Q: The target is a DUF3194 domain-containing protein from Thermoprotei: MFVDKKESSIISLNLDLEKIDENVLSEIIFDAEEIIRQYIVKEVGDKLVSDLNITIIVDKNDKITFTIDVAFSAPKFLEMEYDNIIDNAIRNAAKVIEERLMMYVKK

The starting binder is this nanobody, numbered sequentially along its chain: DVQLVESGGGLVQPGGSLRLSCAASESAFFNLVTAWYRQGPGEQRELVAVINSRGSANYADSVKGRFTISRDNAKNMVYLLMSNLRPEDTAVYYCNRPAYTPWGQGTQVTVSS

Predicted starting complex, target first:
């Protein structure tokens, strides 16, 4: 069974965008992806998840927008709420993204 | 759920050093991002330092150059080495892994002459 979900998030923090360069964004993306992967593997089962693809796109203008797309295959007979699992994984990633960005909030 | 336990706080004079420890109650998922926070009297909890599974660290400007976050994956430990401590570093210090853990009890650091 193939499951795919895309969600965009606009973070409404008062950020110092000049301090948030490509290296900072790359580390945030890496952390967010790691959280999603570990969550899905934990909830579904490492040997039961296949073709796990996590795409995180960052658009930095006058705001920072993160778009997260998660897709994977798992056995249909498990009867799991896969949409809810992806929603929770993305929510956990959003927490990590916000936490990492808090160091760059203007005073 | 993984529980994180903070330790290593204490009373120290200005200019002194302390090493805080963050221990997990279970050894699952050694490669999680981990962060240190602190909360002073009447203040909101603030992020101090963060380290990811690759060992990449970031620091709040207020502690940059004085504090060092590190990890020992074999022991499932994260540390915060605090040097050149100042009275304004007085706070309860907490470690947390985003998305997984409730806040622990914290460990009190008091910098006083």
């Amino acid at each position: 069974m193939f499951v795919d979900k895309k969600e965009s998030s606009i973070i409404s923090l008062n950020l110092d965008l000049e301090k948030i360069d490509e290296n900072v964004l790359s580390e945030i993306i890496f952390d967010a992806e790691e959280i999603i992967r570990q969550y899905i593997v934990k909830e579904v089962g490492d040997k039961l998840v296949s073709d796990l693809n996590i795409t995180i796109i960052v658009d930095k203008n006058d705001k920072i927008t993160f778009t997260i797309d998660v897709a994977f295959s798992a056995p249909k007979f498990l009867e799991m709420e896969y949409d809810n699992i992806i929603d929770n994984a993305i929510r956990n990633a959003a927490k990590v993204i916000e936490e990492r960005l808090m160091m760059y909030v203007k005073k | 759920d993984v529980q994180l336990v903070e330790s290593g706080g204490g009373l120290v004079q200005p200019g002194g050093s302390l090493r805080l420890s963050c221990a997990a109650s279970e050894s699952a998922f050694f490669n999680l991002v981990t962060a240190w926070y602190r909360q002073g009297p009447g203040e909101q909890r603030e992020l101090v330092a963060v380290i990811n599974s690759r060992g990449s660290a970031n620091y709040a400007d207020s502690v940059k150059g004085r504090f060092t976050i590190s990890r020992d994956n074999a022991k499932n430990m994260v540390y915060l080495l605090m040097s050149n401590l100042r009275p304004e570093d007085t706070a309860v210090y907490y470690c947390n892994r985003p998305a997984y853990t409730p806040w622990g009890q914290g460990t009190q650091v008091t910098v006083s002459s």

A: All structures and binding outcomes here are computed predictions, with no experiment behind them.

Q: Do the binder mutations F30L, N31L and S56T make it bind the target better?

A: Yes, predicted binding goes up sharply, and this variant becomes the baseline. In CDR2, S56 hydrogen-bonds to the target's E27, whereas T56, with its extra methyl group, rests against it. In CDR1, position 30 has no steady contact before or after, and position 31 loses a faint one with the target's E34. Meanwhile A99 in CDR3 trades contact with the target's N92 for a backbone hydrogen bond to the target's E99. That bond may help, but no single mutation can be credited.

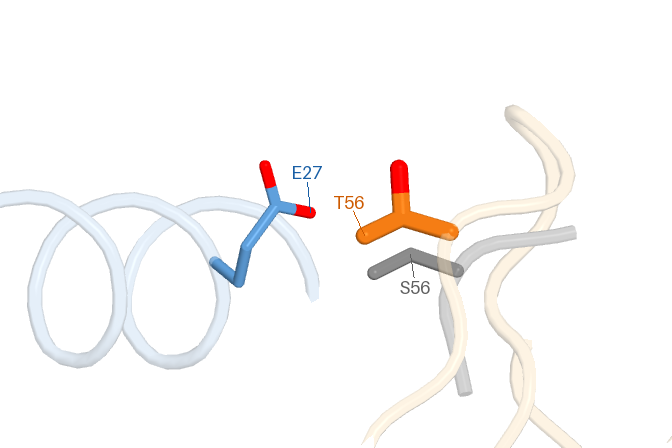
S56T beside the target's E27, with the old side chain in gray, the new one in orange and target residues in blue. The close-ups each come from a single predicted structure, whose polar contacts are dashed; the description keeps to bonds found in a majority of the models.

Q: Would S53M with Y59F, both in CDR2, hurt how the binder sticks to the target?

A: Yes, they are predicted to hurt badly, so both are dropped. S53 hydrogen-bonds to the target's E34, and Y59 only grazes the target's M103. The variant has no reliable bound structure. Methionine cannot replace serine's hydroxyl as a partner for a carboxylate, which is a plausible cause, though Y59F may contribute.

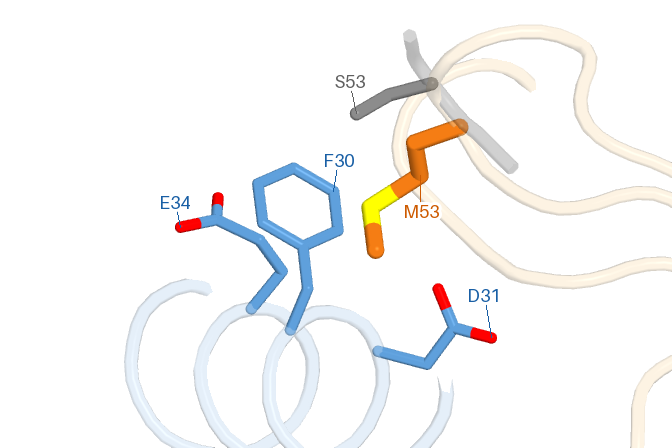
S53M with the target's F30, D31 and E34.

Q: Does T34I in CDR1 disrupt the binder's association with the target?

A: Yes, predicted association is severely disrupted, and the baseline keeps threonine. T34 has no steady contact with the target, yet with isoleucine there the binder finds no dependable placement. The contacts do not explain this result.

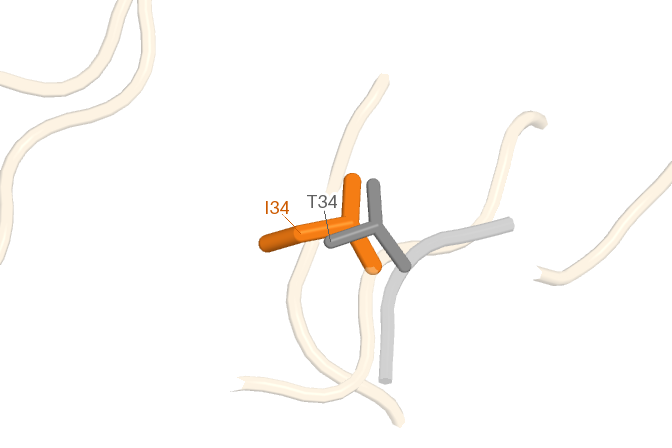
T34I, with no target residue close enough to be drawn.

Q: Is N52K with Y59E a neutral change as far as binding goes?

A: No, the pair is predicted to be very detrimental and is set aside. N52, in CDR2, hydrogen-bonds to the target's E27 and D31 and lies against its F30, while Y59 just brushes M103. Lysine might seem suited to those acids, but no convincing complex emerges. It may be too long to reproduce the compact amide's bonds, although the new charge at 59 could also be responsible.

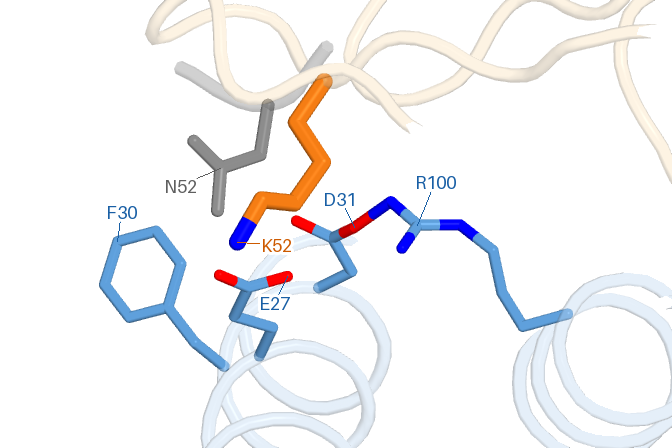
N52K among the target's E27, F30, D31 and R100.

Q: Quick sanity check on S53T alone: gain, loss, or wash?

A: A large predicted loss, so serine stays. Threonine still has a hydroxyl that could in principle bond to the target's E34, but the modelled binding mode becomes uncertain. Since this is the only mutation, it suggests that the site tolerates a branch so near the backbone poorly.

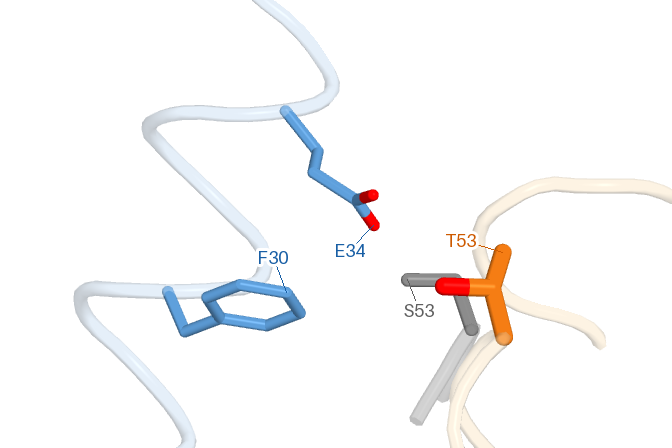
S53T laid onto the earlier design's pose, near the target's F30 and E34.

Q: Does V33R in CDR1 make the binder bind better?

A: No, it is predicted to bind far worse and is not kept. V33 nestles against the target's D31 and I35, and the arginine variant cannot be placed with any certainty. A salt bridge to D31 looks tempting, but a long, charged side chain probably does not fit where a short, nonpolar one sits against the helix.

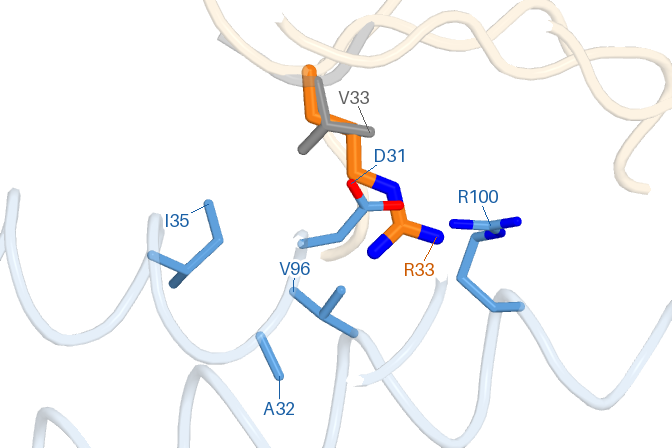
V33R laid onto the earlier design's pose, with the target's D31, I35, V96 and R100 nearby.

Q: Would Y59H hurt how the binder sticks?

A: No, the prediction shows no real effect, and the baseline is unchanged. Histidine skims the target's M103 much as tyrosine does. Tyrosine itself therefore seems dispensable. That casts more suspicion on S53M and N52K in the earlier pairs, without clearing phenylalanine or glutamate at 59.

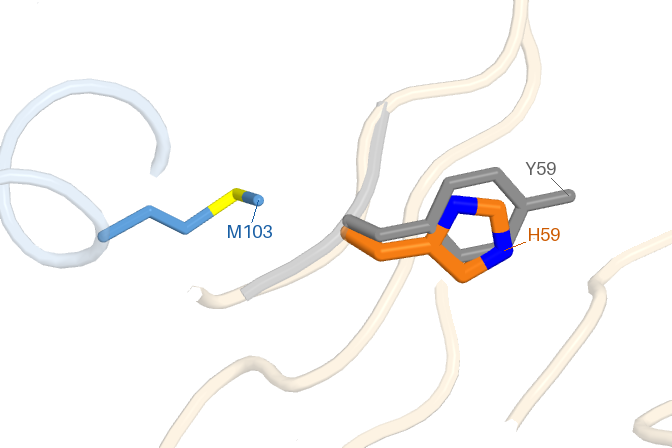
Y59H next to the target's M103.

Q: Do N58D and P98I disrupt association with the target?

A: No, predicted association is promoted, and both enter the baseline. In CDR2, N58 hydrogen-bonds to the target's R100. D58 has nearly the same shape but a negative charge, and it forms a salt bridge with R100, hydrogen-bonds to the target's Y104 and leans on M103. In CDR3, P98 touches the target's V96, while the larger I98 also reaches E99 and R100. Charge pairing and fuller packing are both plausible gains, but their shares cannot be separated.

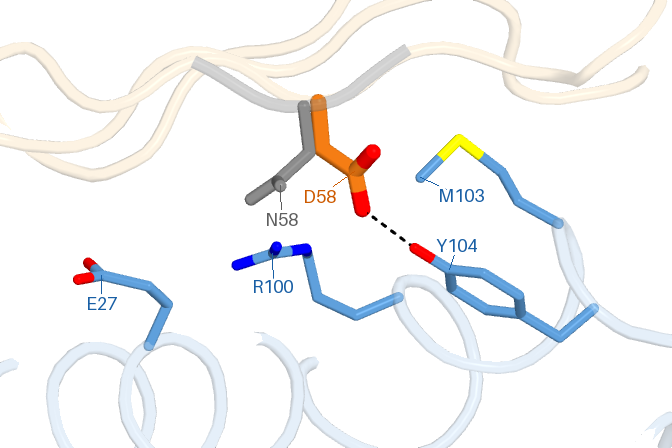
N58D with the target's E27, R100, M103 and Y104.

Q: Is the combination of L32M, R54N and A99I neutral for binding?

A: No, it is strongly detrimental in the prediction, and none of it carries forward. The binder's L32 lies against the target's E34 and Q38, R54 pairs with E27 and covers F30, and A99 touches K95. The variant has no trustworthy bound arrangement. Asparagine cannot supply R54's salt bridge, and isoleucine may crowd the space at 99, but any of these mutations could be responsible.

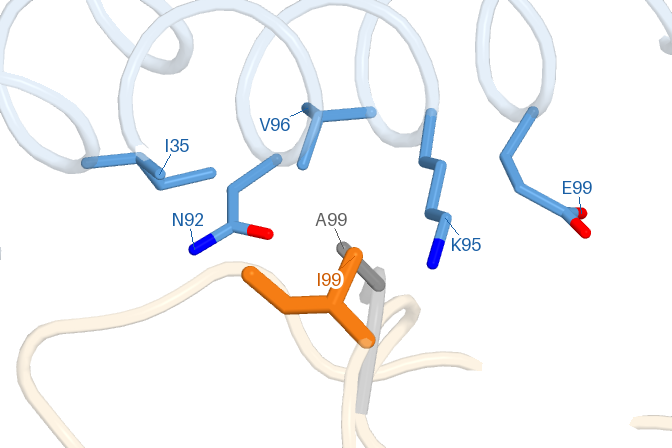
A99I with the target's N92, K95, V96 and E99.

Q: What about V33N, S53E and D58E: gain, loss, or wash?

A: A heavy predicted loss, leaving the baseline as it is. No credible complex is modelled, so the explanation rests on the old contacts. V33N puts a polar amide where valine meets the target's D31. S53E places an acid by the target's E34, inviting repulsion in place of a hydrogen bond. D58E keeps its charge, but the extra length may misalign it with the target's R100 and Y104.

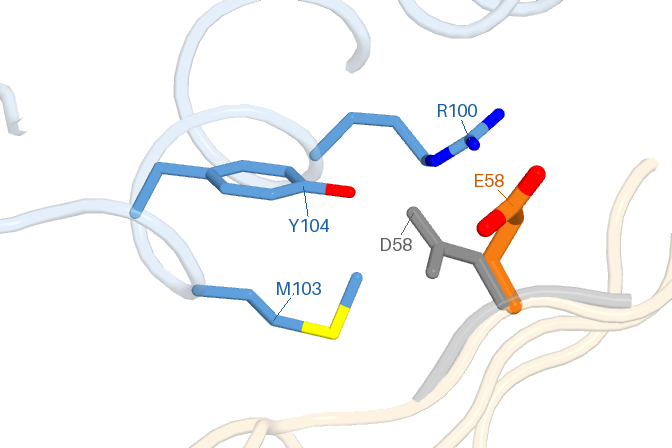
D58E laid onto the earlier design's pose, beside the target's R100, M103 and Y104.

Q: Do T56D and Y59D improve binding?

A: No, predicted binding falls steeply, and both are discarded. T56 rests on the target's E27, and Y59 has only a glancing contact with M103. With the aspartates in place, the binder's position on the target is unresolved. Repulsion between D56 and E27 is a reasonable guess, though Y59D is not tested separately.

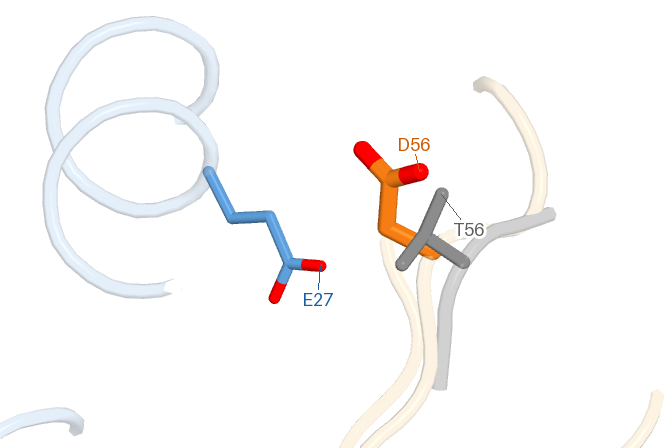
T56D beside the target's E27.

Q: Would T34I hurt on the present baseline, which carries N58D and P98I?

A: No, here it is predicted to help, and it joins the baseline. Neither threonine nor isoleucine makes steady contact with the target, but new contacts appear elsewhere: the binder's L32 with the target's I35, D58 with Y104, and A99 with V96. Isoleucine may act indirectly, by adjusting how the loops sit. The same mutation is strongly unfavorable on the earlier baseline, so its predicted effect seems to depend on the surrounding sequence.

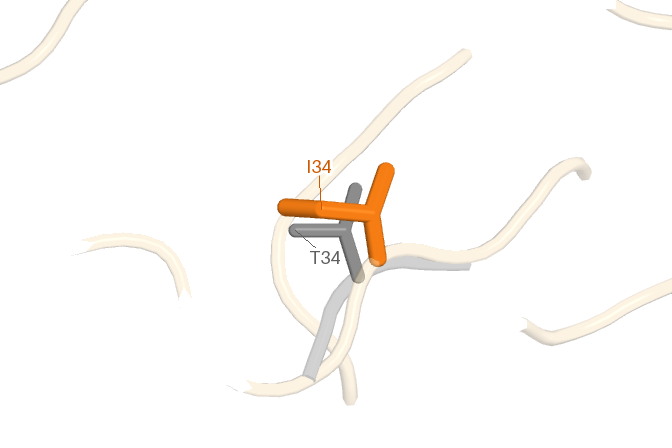
T34I, shown without target residues because none is near enough.

Q: Does T56A disrupt association?

A: No, predicted association is essentially unaffected, and the baseline keeps T56. In this baseline, threonine both touches and hydrogen-bonds to the target's E27, while alanine keeps only the touch. The binder's L32 also loses its contacts with the target's E34, I35 and Q38. Apparently neither that hydrogen bond nor L32's packing is essential in this setting.

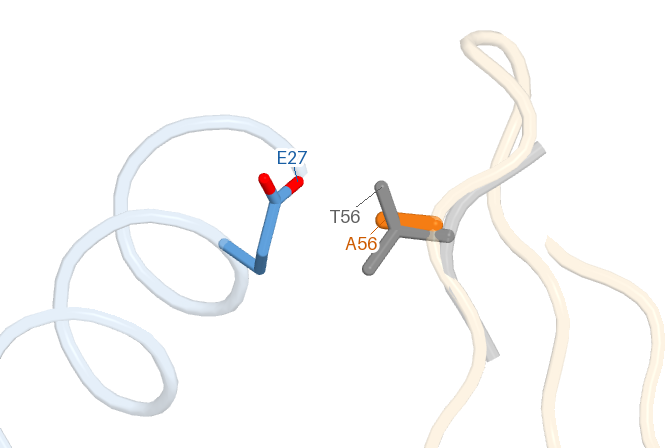
T56A next to the target's E27.

Q: Are L32I, S53R and A99K neutral when made together?

A: No, they are predicted to be detrimental and are not adopted. Locally, each looks reasonable. I32 keeps leucine's contacts and adds the target's D31, R53 replaces a hydrogen bond to the target's E34 with a salt bridge, and K99 forms a salt bridge with the target's E99 while losing touch with V96. However, the binder's D58 loses its salt bridge to R100. The longer side chains may shift the binder, buying new charge pairs at the cost of a more useful one.

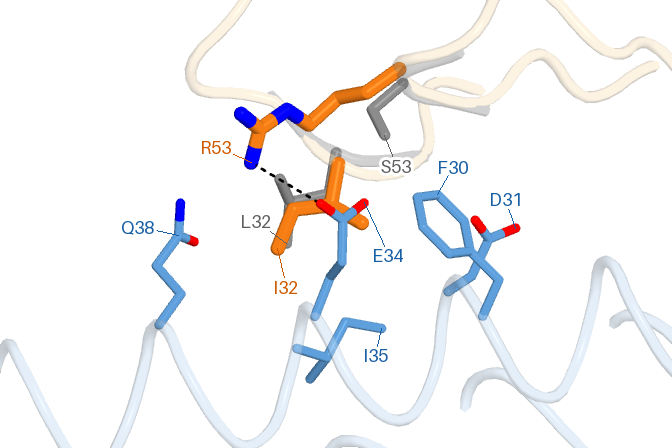
L32I and S53R with the target's F30, D31, E34, I35 and Q38.

Q: Quick check on N52S: gain, loss, or wash?

A: A large predicted loss, so asparagine stays. N52 hydrogen-bonds to both E27 and D31 on the target, whereas the shorter serine holds only E27. The binder's S53 picks up a bond to D31 and L31 meets the target's Q38, but L32 loses its packing. Since T56A sheds that same packing at little cost, the likelier cause is the loss of an amide that spans both acids.

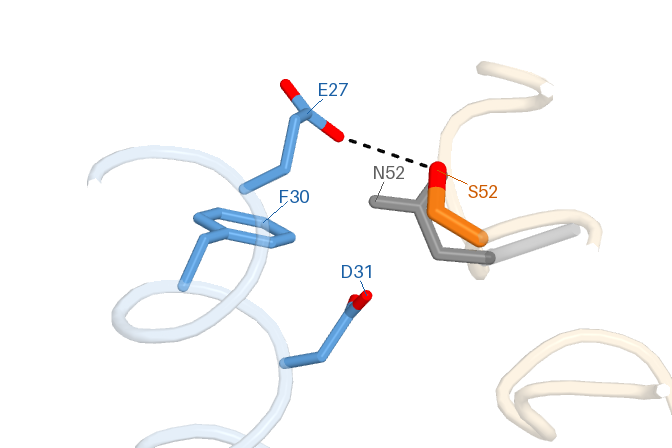
N52S with the target's E27, F30 and D31.

Q: Do L32D and S53N make the binder bind better?

A: No, it is predicted to bind much worse, and the baseline stands. L32 lies along the target's E34, I35 and Q38, but D32 only grazes Q38. N53 loses serine's hydrogen bond to E34 and merely brushes that residue and F30. The binder's T56 also loses its bond to E27, and D58 its packing against Y104. An acid near E34 and a poorly placed amide could each loosen the interface.

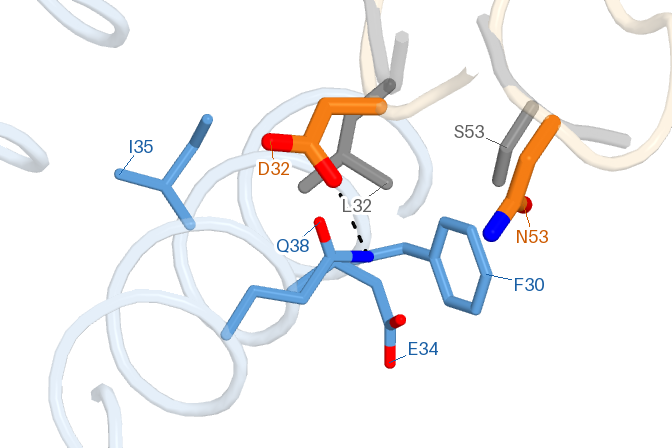
L32D and S53N with the target's F30, E34, I35 and Q38.

Q: Would R54Y with D58A hurt how the binder sticks?

A: Yes, they are predicted to hurt a great deal, and neither is kept. No well-defined complex remains. Tyrosine might still cover the target's F30, but it cannot replace R54's salt bridge to E27. Alanine can offer neither D58's salt bridge to R100 nor its hydrogen bond to Y104. Removing charged anchors at both positions probably accounts for the drop.

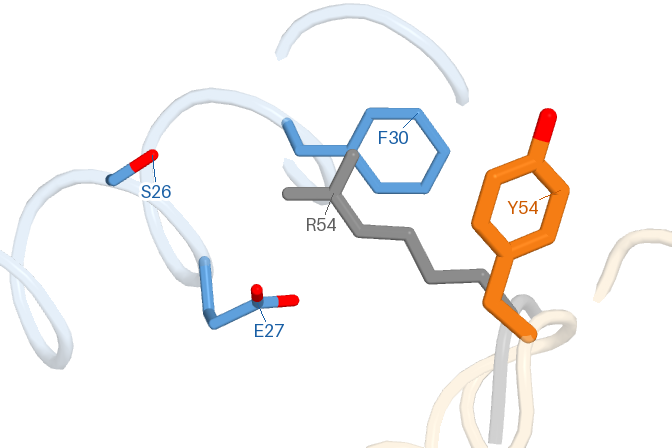
R54Y laid onto the earlier design's pose, near the target's S26, E27 and F30.

Q: Do L30F, D58N and T101D disrupt association?

A: Yes, predicted association is weakened, so the baseline is retained. The binder's position 30 keeps its backbone hydrogen bond to the target's Q38 with either side chain, and position 101 in CDR3 has no steady contact either way. The visible change is at 58, where asparagine only hydrogen-bonds to R100, giving up the salt bridge and the contacts with M103 and Y104. This supports aspartate at 58, though it does not isolate the effect.

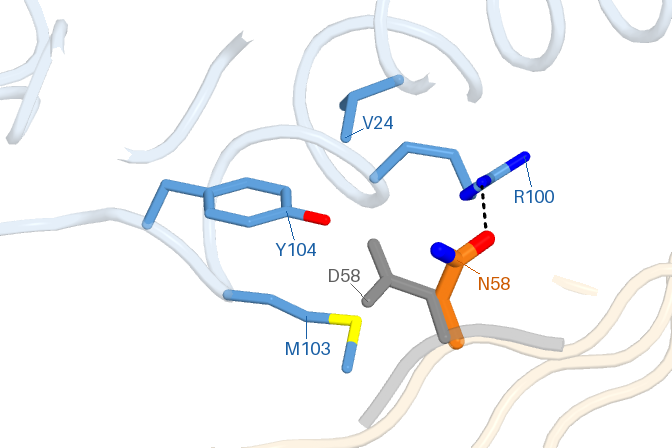
D58N with the target's V24, R100, M103 and Y104.

Q: Is the set L32N, R54K and A99G neutral for binding?

A: No, it is predicted to be detrimental and is left out. K54 preserves arginine's salt bridge to the target's E27 and its contact with F30. N32, however, has no steady contact, and G99 exchanges alanine's packing against the target's K95, V96 and E99 for a backbone hydrogen bond to E99. The binder's N52 also loses its packing against D31, and T56 its bond to E27. The accumulated loss of contact seems a likelier cause than the lysine.

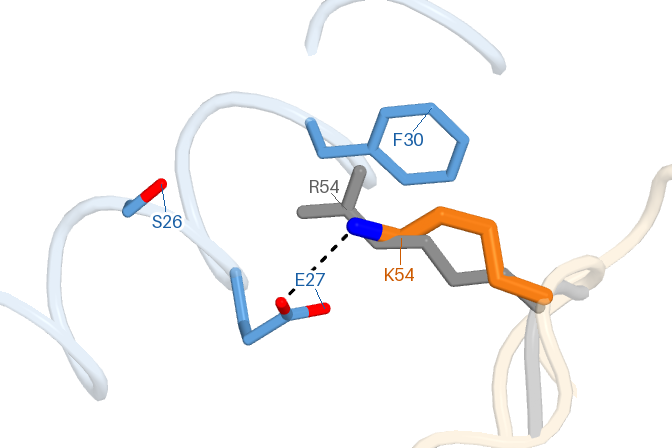
R54K with the target's S26, E27 and F30.

Q: Which design comes out best overall?

A: The baseline carrying F30L, N31L, T34I, S56T, N58D and P98I. It is predicted to bind far better than the starting nanobody, with a confidently modelled interface. Its sequence is: DVQLVESGGGLVQPGGSLRLSCAASESAFLLLVIAWYRQGPGEQRELVAVINSRGTADYADSVKGRFTISRDNAKNMVYLLMSNLRPEDTAVYYCNRIAYTPWGQGTQVTVSS

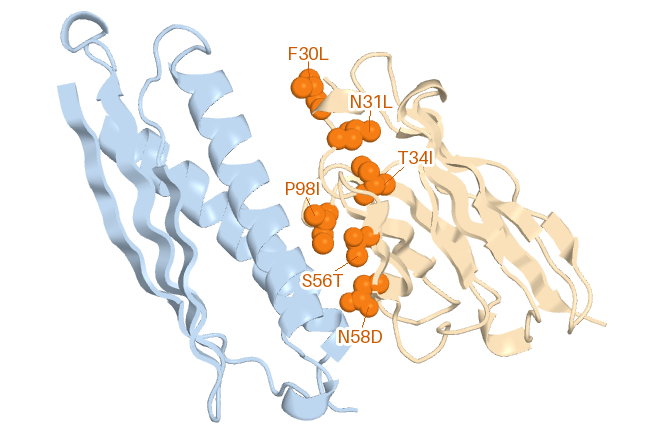
The final complex, with the target in pale blue, the binder in pale orange and the side chains that differ from the start as orange spheres.

Q: What does this target want from a binder?

A: The predictions favor a binder that matches both the acidic helical face around the target's E27, D31 and E34 and the helical stretch from K95 to Y104.

On the acidic face, they favor N52 spanning E27 and D31, an unbranched S53 bonding to E34, and a long, positive side chain at 54 that pairs with E27 and covers F30. Threonine or alanine serves at 56. Nonpolar V33 and L32 supply packing, although L32's contacts are not always needed.

On the other stretch, they favor aspartate at 58, facing the target's R100 and Y104, with hydrophobic I98 and small A99 against the region around V96 and E99. The framework contributes through Y37 to the target's E99, L47 to M103 and D61 to K19, as does V50 in CDR2 to R100, though none of these is varied. Isoleucine at 34 is favored only once D58 and I98 are present.

The clearest things to avoid are arginine at 33, serine at 52 and threonine at 53, each costly on its own. Combined mutations also argue against placing acids at 32, 53 or 56, or removing the charges at 54 and 58. Adding positive charge near a target acid is no guarantee of a predicted gain, since length and shape appear to matter as well.